Antibody variants against a Rha family transcriptional regulator

The target was a Rha family transcriptional regulator from Sphingomonadaceae. Its site was mostly helical, with a short loop and a hydrophobic patch bordered by charged side chains. All structures and binding effects described here were predicted, and none were measured.

Target sequence: MQKAADIIDALGGTSAVARALEITPSTVSSWKTSGRIPRWRMPLVEALALKLGANLTDKQHAGSPETTISEL

Starting antibody Fv: VH: QVQLQQSGPRLVRPSQTLSLTCAISGDPDTKALSFYSWIRQSPSRGLEWLGRTSSDPNIPNDYAVSVKSRITVNPDTSRNQFTLQLNSVTPEDTALYYCARLEVDDDDNRRYYWGQGTLVTVSS VL: QSALTQPASVSGSPGQSITISCTGTSSDGEFLAFVTWYQQHPDKAPKVLLYYLSFRPSGVSSRFSGSKSGNTASLTISGLQAEDQADYHCSSILLPDPRVFGGGTKLTVL

Modelled complex:
Amino acid sequence: MQKAADIIDALGGTSAVARALEITPSTVSSWKTSGRIPRWRMPLVEALALKLGANLTDKQHAGSPETTISEL
Amino acid sequence: QVQLQQSGPRLVRPSQTLSLTCAISGDPDTKALSFYSWIRQSPSRGLEWLGRTSSDPNIPNDYAVSVKSRITVNPDTSRNQFTLQLNSVTPEDTALYYCARLEVDDDDNRRYYWGQGTLVTVSS
Amino acid sequence: QSALTQPASVSGSPGQSITISCTGTSSDGEFLAFVTWYQQHPDKAPKVLLYYLSFRPSGVSSRFSGSKSGNTASLTISGLQAEDQADYHCSSILLPDPRVFGGGTKLTVL
Repeated sequence: MQKAADIIDALGGTSAVARALEITPSTVSSWKTSGRIPRWRMPLVEALALKLGANLTDKQHAGSPETTISEL
Repeated sequence: QVQLQQSGPRLVRPSQTLSLTCAISGDPDTKALSFYSWIRQSPSRGLEWLGRTSSDPNIPNDYAVSVKSRITVNPDTSRNQFTLQLNSVTPEDTALYYCARLEVDDDDNRRYYWGQGTLVTVSS
Repeated sequence: QSALTQPASVSGSPGQSITISCTGTSSDGEFLAFVTWYQQHPDKAPKVLLYYLSFRPSGVSSRFSGSKSGNTASLTISGLQAEDQADYHCSSILLPDPRVFGGGTKLTVL
């Protein structure tokens, strides 16, 4: 299971994610501090990772999106 | 009420630099982040996104691949405006140019603003 | 030519629902989460109708809704009105470009 900080770093860091999603850097930083990316953000984060060729899913439970780090 | 007001129409000669200004009237929200963009529109190519800057100096600017070597977009916070400079223009750069602003806060409340458009003709 | 394909025109009668599509390549289906829809009346700047595929900014009528299926995003306008006659554009993130527009769709209300 990959922590929010590892996901954000894989996408190029806080500023890069904020820029790509057009959101505040403090919003992205709050994901790192809490250790969680909100579940409703995960489709956007996963889409961005796919476009960048980043691997977010090597820690996911097989076949279940409910095991993402944004679960909870 | 927030409004974006652009400079008037421009005639620019080939090889010159196209410079446009987008002035922001109204109350800037110092707790929100603003993204400032330039978009142009022509009959042959439709809408084209050109570039973006922001009110956060730690966020890099982004530019469309097609103009990346010729374009600069800068905020000018002291004058509550942002600018476009497009170098070495050709007739292919003739278009209606829009500025746009996205204001976003930490709760993802998003507000979108567009200027009125400036028709720029590039011809000799 | 745009990497996001829209029909050139769509028509409908007052009171009907109509749908406008925005289709990417099959390898780009994940871009759909970033789709933004715009309405543009003649001689006016575009106006954002939806962002992140289906989210409405404050002040946009609930008659406008967004969805996806496969590699296609759809804007649906329910209860069609004469004032809906306009051009409609989609955009998304299509790296390396941070934002690419579709070719646009002219909606005629008959």

Antibody residues are marked HC for heavy chain or LC for light chain, and unmarked residues belong to the target. Numbering is sequential along each chain. Each variant was built from and compared with the reference, the best design up to that point.

The first variant changed D to F at HC position 56 and F to Y at LC position 34. HC D56 in CDR-H2 had grazed P25, while LC F34 in CDR-L1 had rested against L21, L44, A47 and L48. It ranked far lower than the start. HC F56 packed against P25, but LC Y34 kept only L44, hydrogen bonding to its backbone. A hydroxyl probably suited this hydrophobic patch poorly, though either mutation could have contributed.

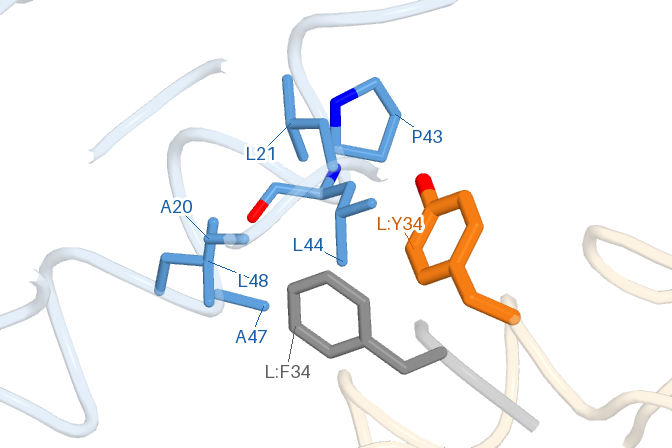
F to Y at LC position 34 near L21, L44, A47 and L48, with the old side chain gray, the new one orange and target residues blue. The close-ups each come from a single predicted structure, whose polar contacts are dashed; a bond that most other predictions lack is treated as absent in the text.

In CDR-H3, V to M at HC position 104 lengthened a side chain that had leaned on I23. Predicted affinity was much lower. Methionine spread over E22, I23 and T24, while HC R110 lost its salt bridge to E22, suggesting that the added length crowded the target's loop.

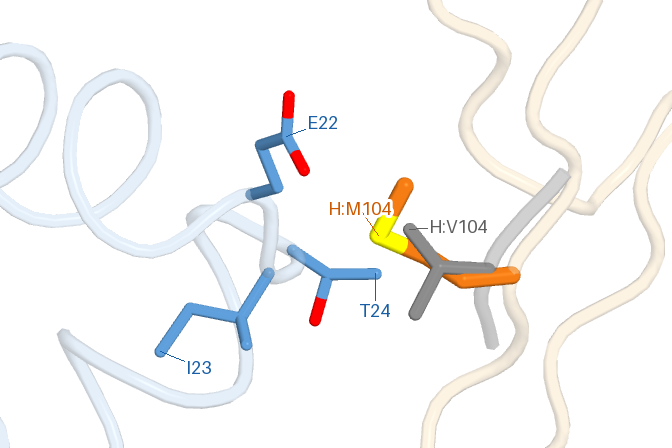
V to M at HC position 104, beside E22, I23 and T24.

F to Y at LC position 34 was next paired with D to S at HC position 105, where the CDR-H3 aspartate had skimmed T24 and T27. The pair was computed to be unfavorable. HC S105 only brushed T24, and LC Y34 held L21 and L44 without A47 or L48. This repeated loss of packing cast suspicion on the tyrosine, although it was never tried alone.

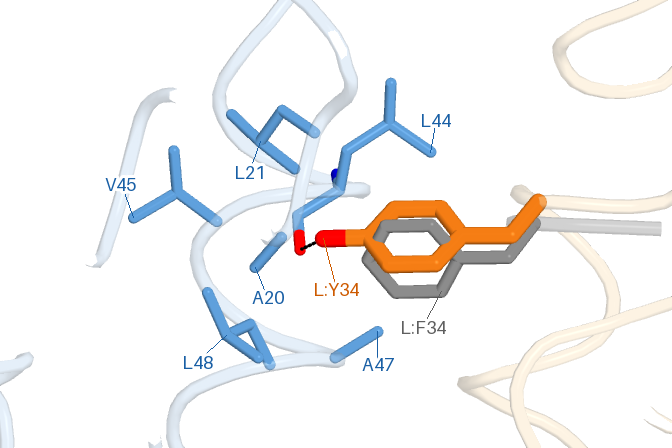
F to Y at LC position 34, among L21, L44, V45, A47 and L48.

F to V at HC position 35 removed a CDR-H1 ring that had lain against E22. This variant ranked lower. Valine scarcely reached E22, and the salt bridge from HC R110 to that glutamate disappeared. The ring may have helped hold E22 in place.

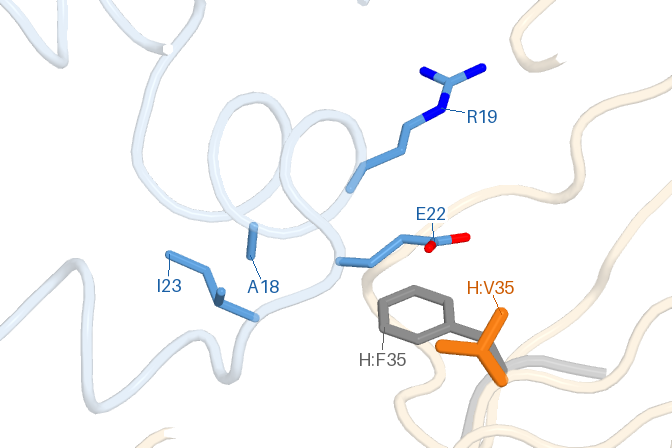
F to V at HC position 35, with A18, R19, E22 and I23.

In CDR-L3, L to W at LC position 94 replaced a leucine in marginal contact with K51. Predicted affinity was higher, and the variant became the reference. Tryptophan covered R19, A20 and K51 and hydrogen bonded to the A20 backbone, while its own backbone bonded to K51. These gains apparently outweighed the loss of contacts from LC D28 and LC L95 to K51, and from HC D106 to S26.

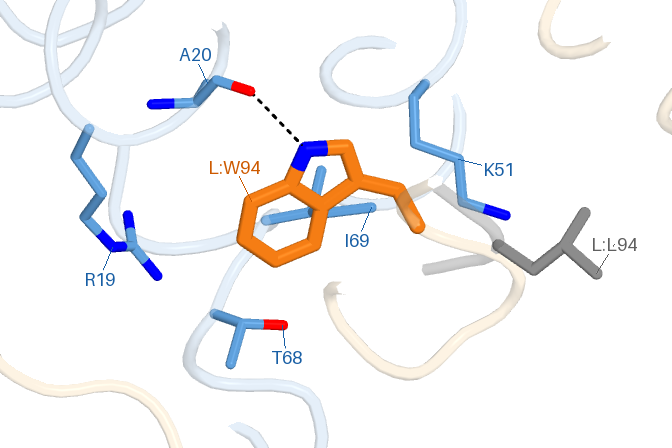
L to W at LC position 94 near R19, A20 and K51, with the old binder laid onto the new pose.

R to K at HC position 52 came with Y to L at LC position 52. The CDR-H2 arginine had formed a salt bridge with E22, close to the similarly charged R19. The CDR-L2 tyrosine had touched W40 and L44 and hydrogen bonded to the L21 backbone. Together the mutations ranked lower. Lysine preserved the salt bridge and bonded to the R19 backbone, whereas leucine retained only L44, making the missing tyrosine a plausible cause.

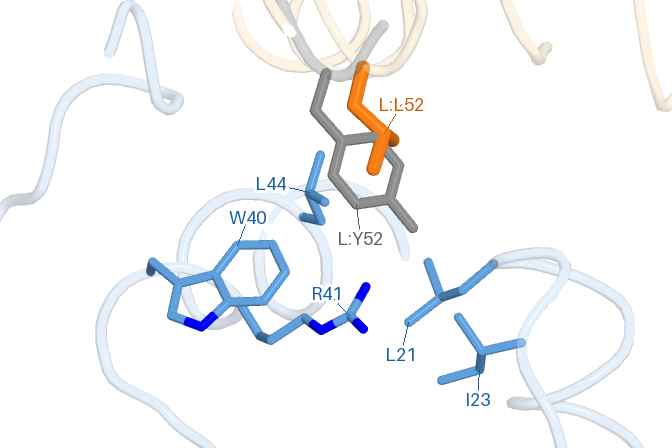
Y to L at LC position 52, near L21, W40 and L44.

Another variant changed F to A at HC position 35, against E22, and A to H at LC position 33, in CDR-L1 at the edge of L44. It was computed to be strongly unfavorable. No reliable binding geometry emerged. Shrinking HC F35 may have hurt as it had with valine, but the histidine's share was unknown.

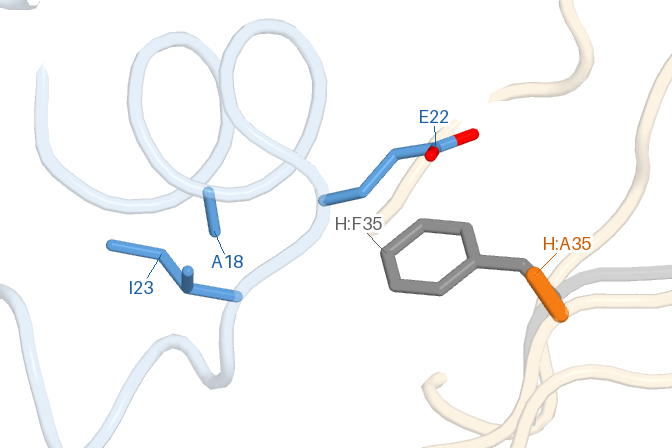
F to A at HC position 35 near A18, E22 and I23, with the variant laid onto the earlier design's pose.

D to L at HC position 108 replaced the CDR-H3 aspartate that had formed a salt bridge with R41. The result was a much lower predicted affinity. Leucine settled against W40, and contacts from HC D106 to T24 and from LC W94 to K51 were lost. Despite gains elsewhere, hydrophobic packing seemed a poor substitute for the charge pair.

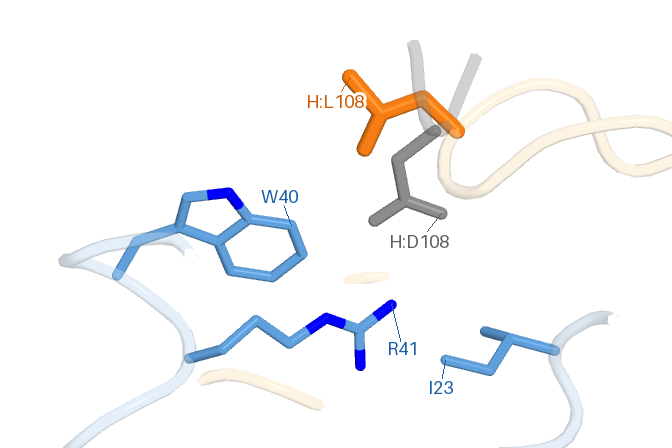
D to L at HC position 108, with I23, W40 and R41.

R to Y at HC position 52 and W to V at LC position 94 altered both a charged partner of E22 and the ring covering R19, A20 and K51. This combination ranked far lower. Its placement on the target was uncertain, so the loss of a positive charge beside E22 was only a possible explanation.

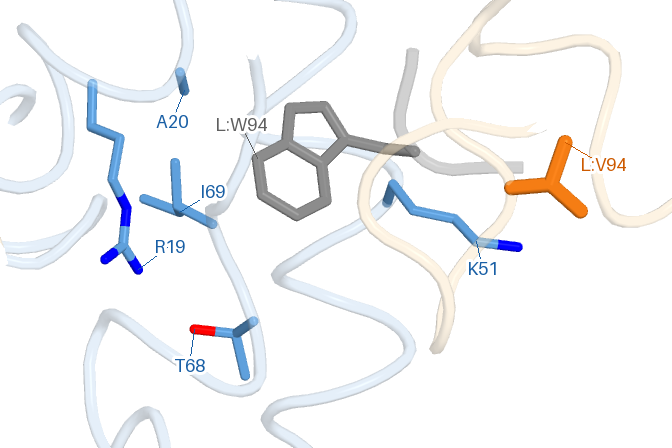
W to V at LC position 94, near R19, A20 and K51.

Next came F to Y at HC position 35, beside E22, and I to Y at HC position 59, where CDR-H2 had met R19 and P25. Predicted affinity was lower. HC Y35 hydrogen bonded to the backbones of A18 and I23, and HC Y59 added S15 to its contacts. However, HC R52, HC D62 and LC F31 lost packing against E22, R19 and A47, respectively. The larger side chains may have displaced their neighbors.

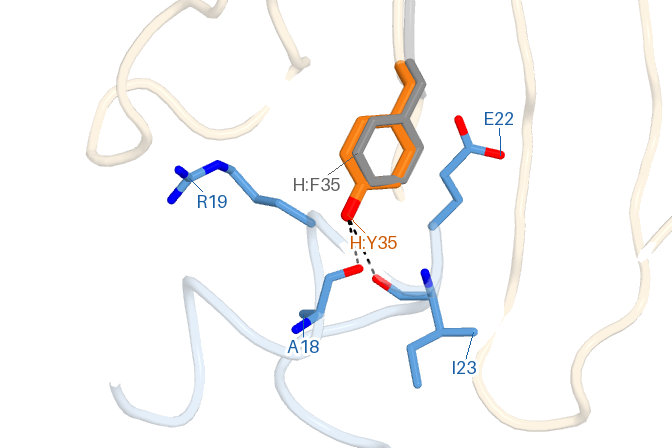
F to Y at HC position 35, alongside A18, R19, E22 and I23.

N to G at HC position 61 accompanied W to S at LC position 94. The CDR-H2 asparagine had made no lasting contact, whereas the tryptophan had engaged R19, A20 and K51. The variant ranked higher and became the reference, with both mutations carried forward. Serine had no stable partner, but the backbones of HC P60 and HC G61 hydrogen bonded to R19, and that of HC N58 to S15. Glycine's flexibility plausibly let the loop fit better, though its effect was not isolated.

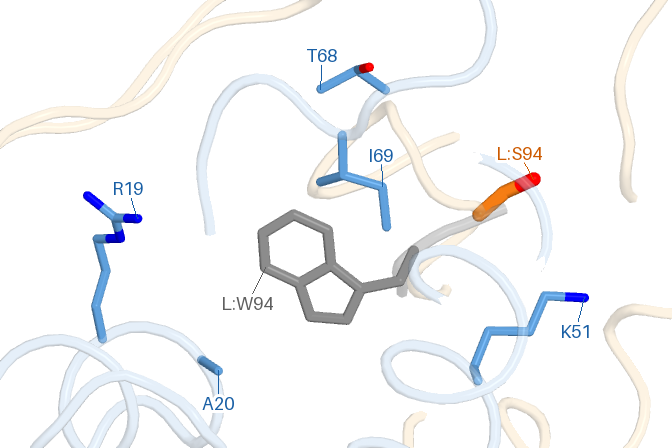
W to S at LC position 94, with R19, A20 and K51.

R to L at HC position 110 was combined with F to L at LC position 34. The CDR-H3 arginine had hydrogen bonded to the backbones of L21 and E22, and the phenylalanine had contacted L21, L44 and L48. These mutations were computed to be highly unfavorable. The complex could not be modelled with confidence. Leucine's side chain cannot donate hydrogen bonds and is smaller than phenylalanine's, so either replacement might have mattered.

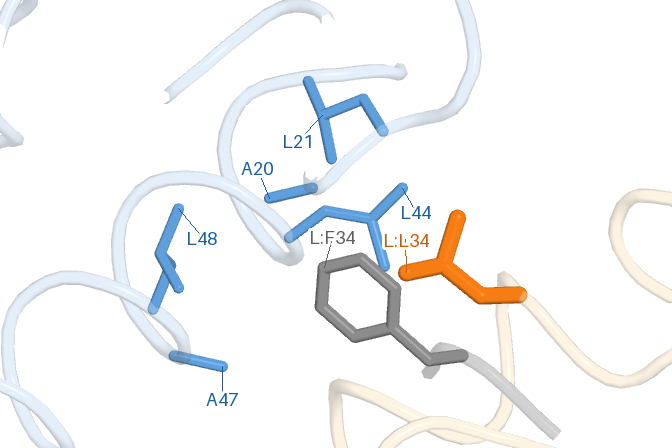
F to L at LC position 34, among L21, L44, A47 and L48.

R to L at HC position 52 and V to K at HC position 104 changed the residues that had paired with E22 and packed against I23. Predicted affinity was far lower. There was no trustworthy pose to inspect, but removing a charge beside glutamate and adding one beside isoleucine were both likely mismatches.

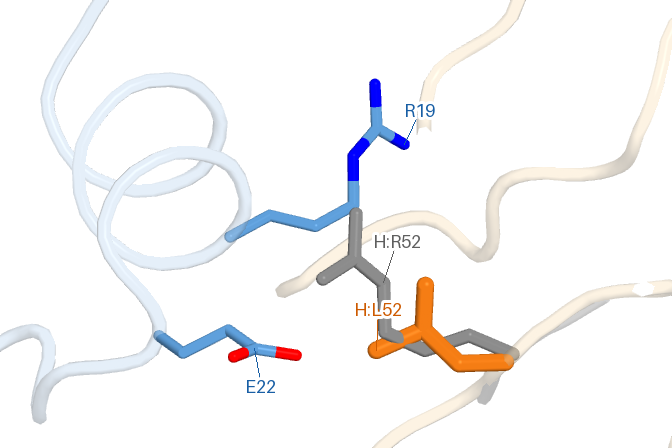
R to L at HC position 52 near R19 and E22, with the variant laid onto the earlier design's pose.

D to M at HC position 56, on the fringe of P25, was tried with D to E at HC position 108, the partner of R41. The design ranked far lower than the reference. Glutamate kept the salt bridge, and methionine reached A18 and R19, but HC N58 and HC G61 lost their backbone hydrogen bonds and HC I59 left P25. A disturbed CDR-H2 seemed the likelier cause, although the longer acid could not be excluded.

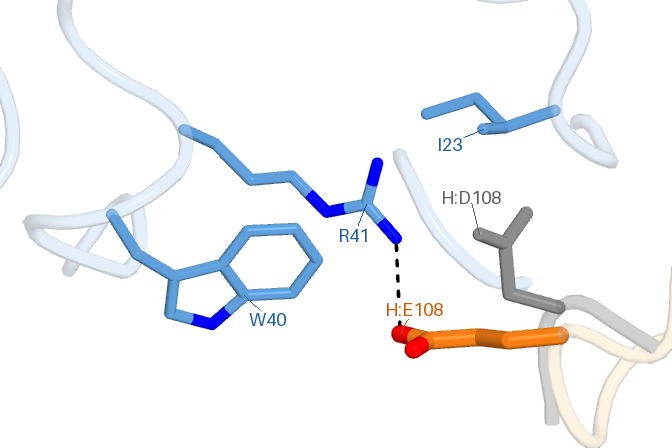
D to E at HC position 108, near I23, W40 and R41.

F to D at LC position 55 came with I to W at LC position 93. The CDR-L2 phenylalanine had rested on W40, and the CDR-L3 isoleucine had just reached A20 and L48. The change was computed to be unfavorable. Aspartate formed a salt bridge with R41, and tryptophan packed against A20, L48 and K51. Those gains perhaps failed to repay the lost aromatic contact with W40 and the altered packing around R19.

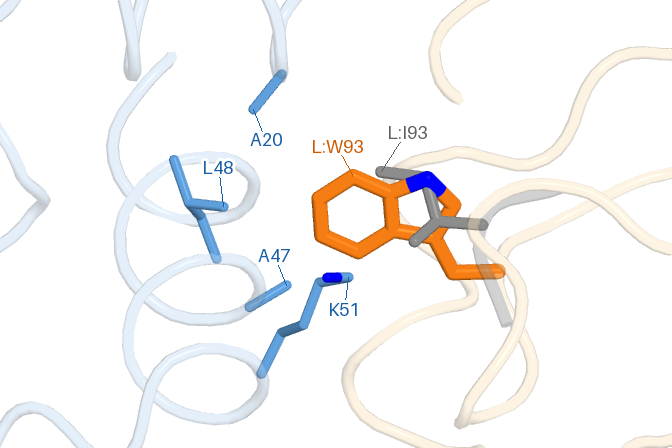
I to W at LC position 93, with A20, A47, L48 and K51.

L to I at HC position 33 changed a CDR-H1 residue lying against T24, while A to Y at LC position 33 enlarged one that had grazed L44. Predicted affinity was higher, and both mutations were kept. Isoleucine maintained the T24 contact and tyrosine reached P43. HC F35 also gained I23, and HC R110 no longer sat close to the positive R41. Broader packing and less repulsion may have helped, but neither mutation could be credited alone.

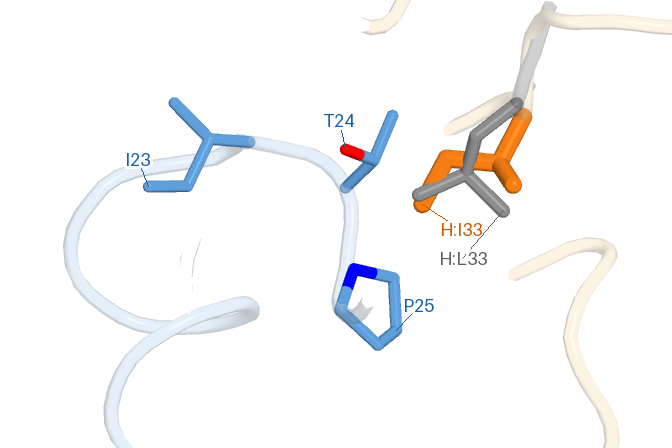
L to I at HC position 33, beside I23, T24 and P25.

That variant was the best overall and ranked far higher than the start, with a confidently predicted interface. It carried L to I at HC position 33, N to G at HC position 61, A to Y at LC position 33 and L to S at LC position 94.

Final antibody Fv: VH: QVQLQQSGPRLVRPSQTLSLTCAISGDPDTKAISFYSWIRQSPSRGLEWLGRTSSDPNIPGDYAVSVKSRITVNPDTSRNQFTLQLNSVTPEDTALYYCARLEVDDDDNRRYYWGQGTLVTVSS VL: QSALTQPASVSGSPGQSITISCTGTSSDGEFLYFVTWYQQHPDKAPKVLLYYLSFRPSGVSSRFSGSKSGNTASLTISGLQAEDQADYHCSSISLPDPRVFGGGTKLTVL

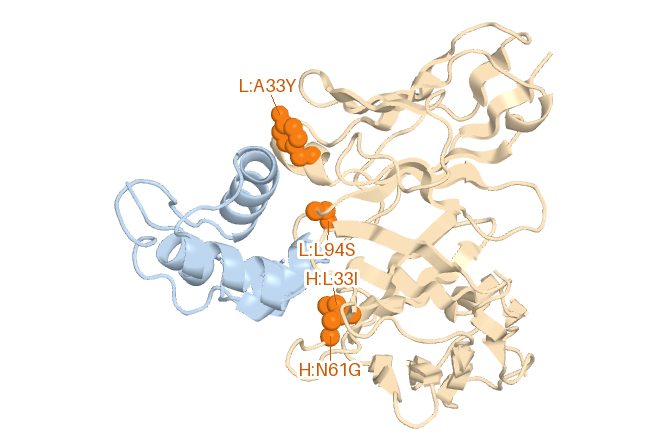
The whole final complex, with the target pale blue, the binder pale orange and side chains that differ from the start as orange spheres.

Against this target, the predictions favored complementary charges: HC R52 for E22, HC D108 for R41 and the unvaried HC D62 for R19. Around the target's loop they favored phenylalanine at HC position 35, compact valine at HC position 104 and hydrogen bonds from HC R110 to the backbone. The hydrophobic face of L21, W40, L44 and L48 suited the rings of LC F34, LC Y52 and LC F55. Flexible HC G61 with small LC S94 was favored as a pair, as was branched HC I33 with aromatic LC Y33.

The clearest predicted penalties came from shrinking HC F35, lengthening HC V104 and replacing HC D108 with a hydrophobic residue. Paired mutations also argued, less directly, against a hydroxyl at LC position 34, bulky hydrophobic residues at HC position 56 and uncharged residues at HC position 52. Extra contacts alone were no assurance of higher predicted affinity, especially where they displaced existing salt bridges or aromatic packing.